# Fitting an antibody to an acidic helix and polar loops on PurS

How can one antibody grip both a charged helix and a patch of loops? This site on PurS, a phosphoribosylformylglycinamidine synthase subunit from Companilactobacillus, presents carboxylates, amides and exposed backbone beside a few hydrophobic side chains. Covering its polar groups strips away water, whose hydrogen bonds a binder must replace. All structures and binding outcomes here are computed, not measured.

Target sequence: MKLVKVYVTLKDSVLDAQGEAIKSAINTMGYNQLTGVHMGKYFELNFSEDYENLEHDVDAICDELLANPNIETYHYEITEEA

Starting antibody Fv: VH: EVQLVESGGGLVQPGGSLRLSCAASGFTDGPQPMSWVRQAPGKGPEWVANIGRYGIKTHYVDSVKGRFTISRDNAKNSLYLQMNSLRAEDTAVYYCARFDYDTGTLDYWGQGTLVTVSS VL: DIQMTQSPSSLSASVGDRVTVTCRASEFILNVLNWYQQKPGKAPKVLIYAADKLQSGVPSRFSGSGSGTDFTLTISSLQPEDFATYYCQQTFSQRLTFGQGTKLEIK

H: and L: mark the antibody's heavy and light chains, and residues without a prefix belong to the target. Numbering runs sequentially along each chain and follows no antibody scheme. Each design is built on and compared with the template, the best design so far.

## 1. H:F99H, L:F28L and L:V32L

H:F99 rests against N70, L:V32 lies against V14 and I71, and L:F28 has no lasting target contact. Are these three swaps expected to harm or help the complex?

Prediction: They harm it, and the template stands. No reliable bound arrangement emerges, so contacts cannot explain the loss.

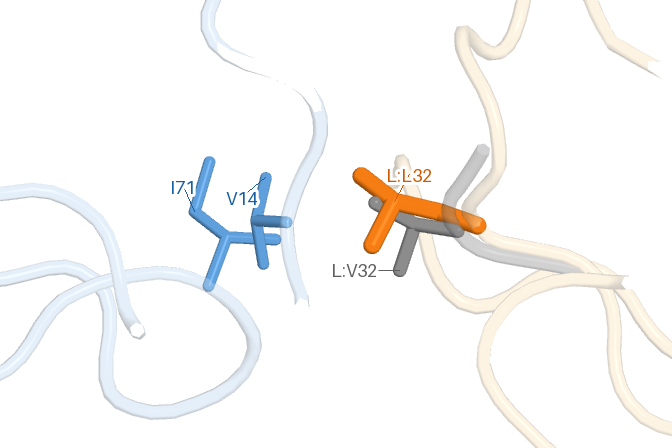
L:V32L beside V14 and I71, with the old side chain gray, the new one orange and target residues blue. These views use one predicted model apiece and draw its polar contacts as dashes; only those that persist from model to model count as bonds in the text.

## 2. H:D102N

H:D102, in CDR-H3, only grazes S13. Would asparagine here change the modelled binding?

Prediction: Essentially no, and the swap is not kept. Asparagine grazes S13 too, suggesting that the negative charge matters little in this setting.

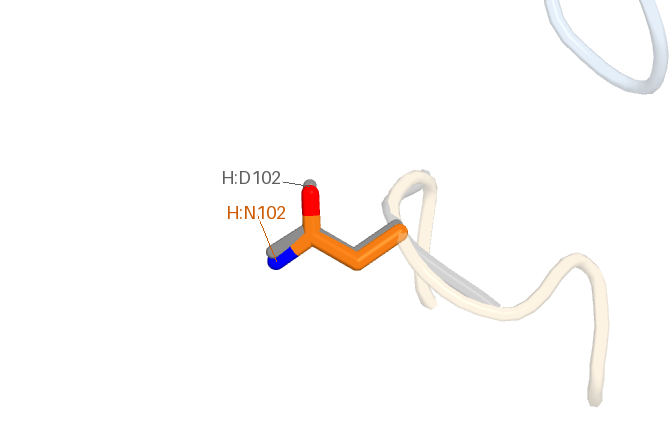
H:D102N, with no target residue close enough to draw.

## 3. H:Y54K

In CDR-H2, H:Y54 spreads across helix residues H56, D59, A60, D63 and E64. It hydrogen-bonds to D59 and, through its backbone, to E64. Is the lysine design predicted to bind more tightly or loosely than the template?

Prediction: More loosely, so tyrosine stays. Lysine retains only the E64 contacts. A positive charge near acidic residues apparently cannot replace the ring's broad surface and the bond to D59.

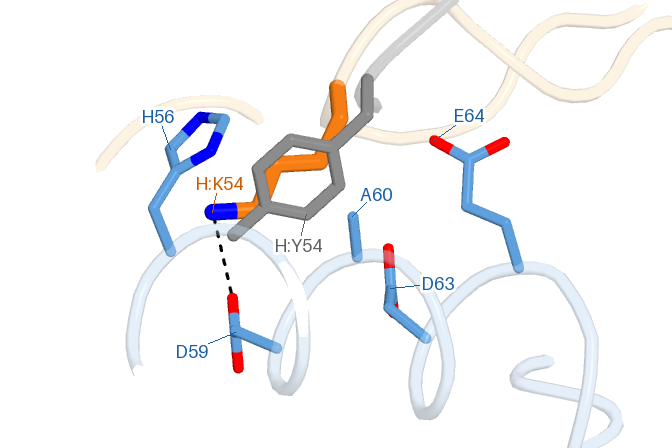
H:Y54K beside H56, D59, A60, D63 and E64.

## 4. H:G52N, H:I56S and L:L30Y

H:G52 skims E64, while H:I56 leans on it and bonds to it through the backbone. L:L30 brushes V14, L15 and A17. What do these swaps do to computed binding strength?

Prediction: It decreases, and all three are dropped. The modelled complex is too uncertain to show which swap is responsible.

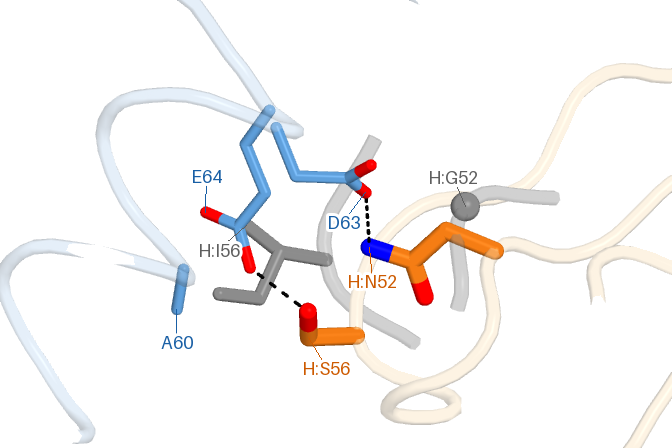
H:I56S and H:G52N near A60, D63 and E64.

## 5. L:F92V

L:F92, in CDR-L3, touches I71 and makes a backbone hydrogen bond to N68. Is the valine version expected to be a better binder than the template?

Prediction: Yes, and it becomes the template. Both contacts persist, so they do not explain the gain. A compact hydrophobic side chain may simply fit more comfortably beside I71.

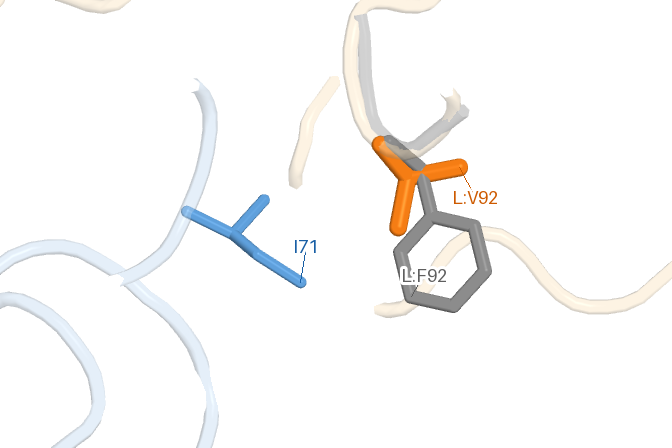
L:F92V beside I71.

## 6. H:F99Q

The ring of H:F99, in CDR-H3, lies against N70. Is glutamine here predicted to be harmful or helpful?

Prediction: Helpful, and the swap joins the template. Glutamine hydrogen-bonds to N70, whose amide probably prefers another amide to a nonpolar ring. Nearby, H:Y101 gives up its D63 bond and P69 contact and settles against K11.

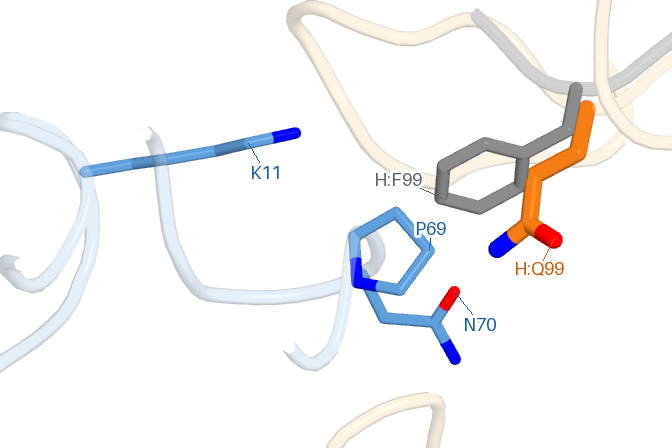
H:F99Q with K11, P69 and N70.

## 7. L:A50T

L:A50, in CDR-L2, scarcely reaches S13. Would threonine make any difference to predicted binding?

Prediction: Essentially none, so the template is unchanged. Threonine does sit against S13, but this added contact seems too little to matter alone.

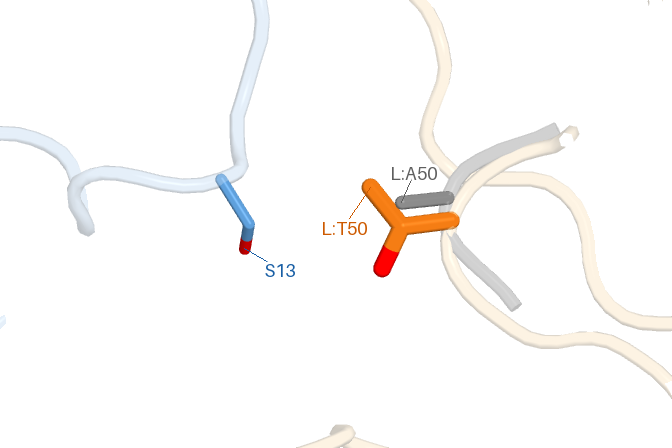
L:A50T beside S13.

## 8. H:K57M, H:Q99F and L:L96F

H:K57 touches E64 and bonds to it through the backbone. H:Q99 hydrogen-bonds to N70, which L:L96 only brushes. Is this design modelled as a tighter or looser binder?

Prediction: Looser, and it is set aside. Methionine preserves the E64 contacts, both phenylalanines meet N70, and H:F99 also reaches P69. H:Y101 returns to D63 and P69, while L:Q94 leaves N68. Losing the glutamine's bond to N70 is a plausible cause, given design 6, though the other swaps may contribute.

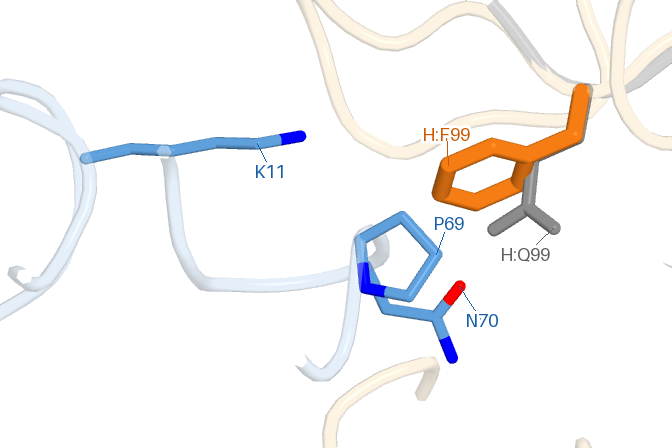
H:Q99F with K11, P69 and N70.

## 9. H:Y101R

H:Y101 now rests on K11, bonds to it through the backbone, and hydrogen-bonds to T73. How does arginine affect computed binding strength?

Prediction: It is about unchanged, and tyrosine stays in the template. Arginine keeps the backbone bond but trades the other contacts for a salt bridge to D63, while L:A50 closes on S13. The gains and losses may cancel.

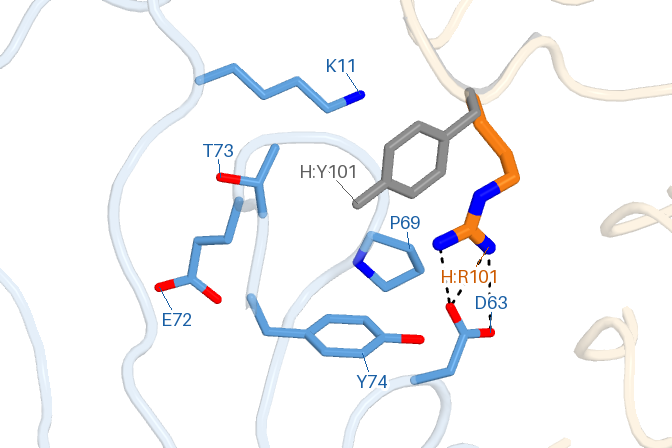
H:Y101R among K11, D63, P69, E72, T73 and Y74.

## 10. H:R53F, H:G55K and H:Y101K

H:R53 lies against D63, forms salt bridges with D59 and D63, and hydrogen-bonds to Y74. The H:G55 backbone bonds to E64, and H:Y101 engages K11 and T73. Should we expect a better binder from these swaps?

Prediction: No, a poorer one, and none is kept. The new residues offer only backbone bonds, from H:F53 and H:K55 to E64 and from H:K101 to K11. H:Y54 also loses its D59 bond. The lost polar contacts may outweigh new packing by H:I56 on A60 and L:A50 on S13.

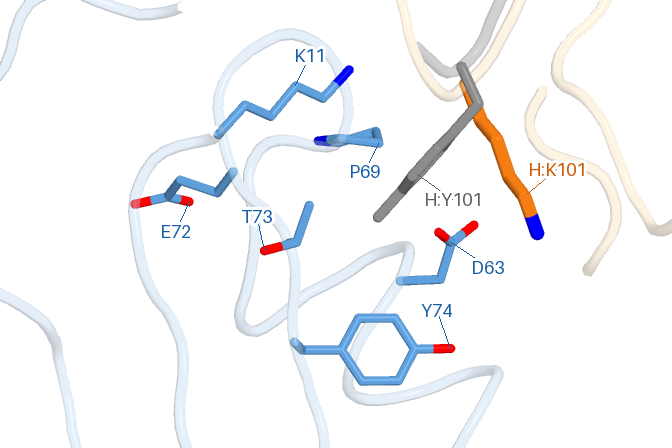
H:Y101K among K11, D63, P69, E72, T73 and Y74.

## 11. H:Y54V, H:G55N and H:I56N

H:Y54 covers the helix, H:I56 leans on E64, and both join H:G55 in making backbone bonds to E64. Does replacing all three harm or help the modelled complex?

Prediction: It harms it, and the template stands. Valine covers less of the helix, and H:N56 has no stable contact. H:N55 touches A60 and bonds to E64, but the backbone bonds to E64 disappear, including that of H:K57. The loop has probably lost the shape that cradles this carboxylate.

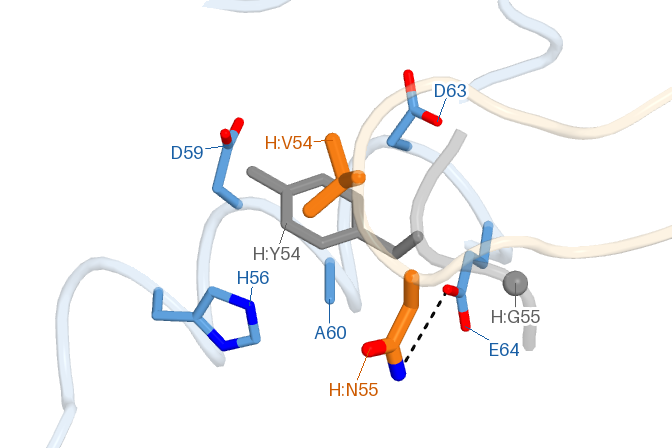
H:Y54V and H:G55N beside H56, D59, A60, D63 and E64.

## 12. H:Y101R, H:G104S and L:A50T

H:Y101 contacts K11 and T73, H:G104 in CDR-H3 has no consistent partner, and L:A50 grazes S13. Would these swaps together alter predicted binding?

Prediction: Yes, it strengthens, and this becomes the template. H:S104 meets N70, L:T50 meets S13, and H:D102 joins H:R101 in bonding to K11 through the backbone. The arginine and threonine were each neutral alone, so the gain may come from the serine or from the combination.

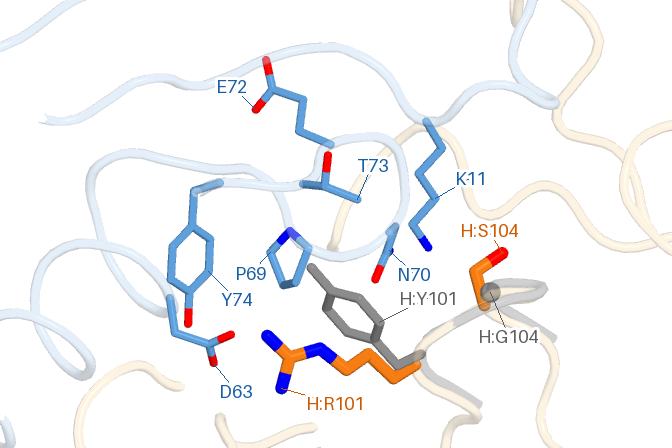
H:Y101R and H:G104S among K11, D63, P69, N70, E72, T73 and Y74.

## 13. H:G52K, L:L30V and L:K53Y

H:G52 skims E64, L:L30 brushes V14, L15 and A17, and L:K53 rests on S13. Is binding expected to tighten or loosen with these swaps?

Prediction: It loosens, so they are discarded. H:K52 presses on E64, L:V30 on L15 and L:Y53 on S13, but H:I56 loses its backbone bond to E64. A side chain in place of H:G52 may disturb the loop. That would also fit design 4, though neither design isolates it.

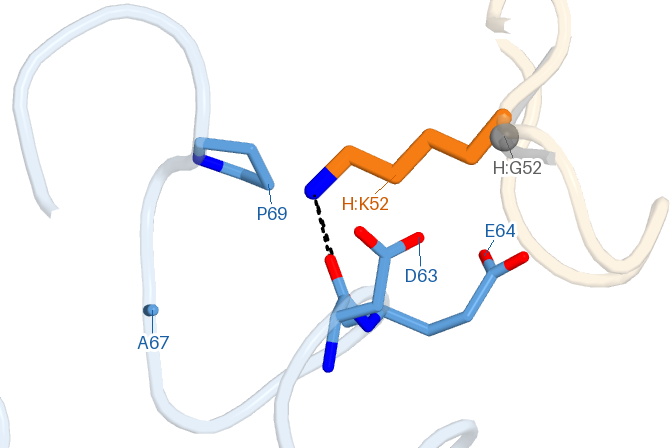
H:G52K near D63, E64, A67 and P69.

## 14. H:I56G, H:D102S and L:T50A

H:I56 touches and bonds to E64, the H:D102 backbone bonds to K11, and L:T50 sits against S13. What is the effect of these swaps on computed binding strength?

Prediction: It falls, and the template is retained. H:G56 keeps only its backbone bond, while H:S102 and L:A50 hardly reach their partners. H:Y54 leaves D63, and H:K57 loses its E64 bond. New hydrogen bonds from H:S104 to K11 and the N70 backbone apparently do not offset these scattered losses.

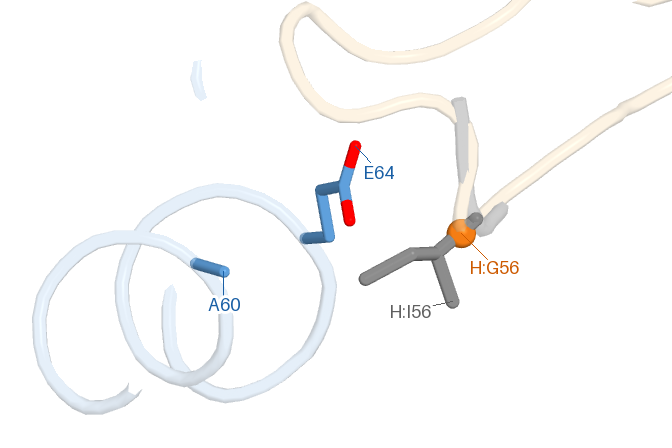
H:I56G beside A60 and E64.

## 15. L:S93G

L:S93, in CDR-L3, bonds to N70 through its backbone. Is the glycine version predicted to bind better than the template?

Prediction: No, it binds more poorly, and serine stays. The backbone bond survives, and H:R53 regains links to D59, D63 and Y74 that this template lacks, but L:Q94 leaves N68. These mixed changes give no clear explanation, although glycine may make the loop too flexible.

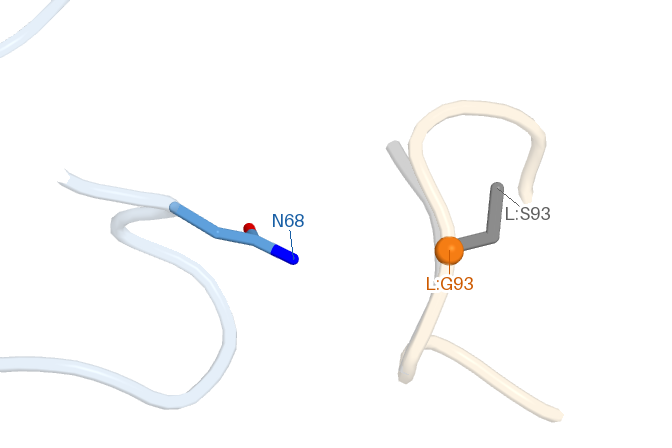
L:S93G near N68.

## Where do the swaps lead?

Design 12 is the best overall, carrying L:F92V, H:F99Q, H:Y101R, H:G104S and L:A50T. It is predicted to bind far better than the starting antibody, and its interface is modelled with confidence.

Final sequence: VH: EVQLVESGGGLVQPGGSLRLSCAASGFTDGPQPMSWVRQAPGKGPEWVANIGRYGIKTHYVDSVKGRFTISRDNAKNSLYLQMNSLRAEDTAVYYCARQDRDTSTLDYWGQGTLVTVSS VL: DIQMTQSPSSLSASVGDRVTVTCRASEFILNVLNWYQQKPGKAPKVLIYTADKLQSGVPSRFSGSGSGTDFTLTISSLQPEDFATYYCQQTVSQRLTFGQGTKLEIK

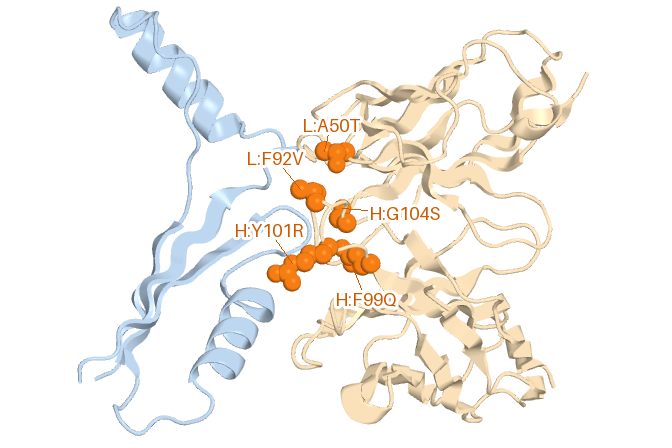
The whole final complex, with the target pale blue, the binder pale orange and side chains that differ from the start as orange spheres.

## What does this target want from a binder?

At the acidic helix, the predictions favor a broad aromatic side chain that can hydrogen-bond, as H:Y54 does, and a CDR-H2 backbone that holds E64 from H:Y54 through H:K57. H:G52, H:R53 and H:I56 seem worth preserving, although they were changed only in combinations.

At the loops, they favor an amide at H:Q99 to pair with N70 and a compact hydrophobic residue at L:V92 beside I71. CDR-L3 backbone bonds hold N68 and N70, while L:N31 and L:V32 cover S13 through L15. The small hydroxyl side chains of H:S104 and L:T50 are favored as a set with H:R101, whose bond to K11 comes from the backbone.

The predictions argue against trading H:Y54 for a bare positive charge, surrounding N70 with nonpolar rings, or putting glycine at L:S93. An extra contact or salt bridge does not by itself ensure stronger predicted binding, so each swap is best judged by what it does to the whole loop.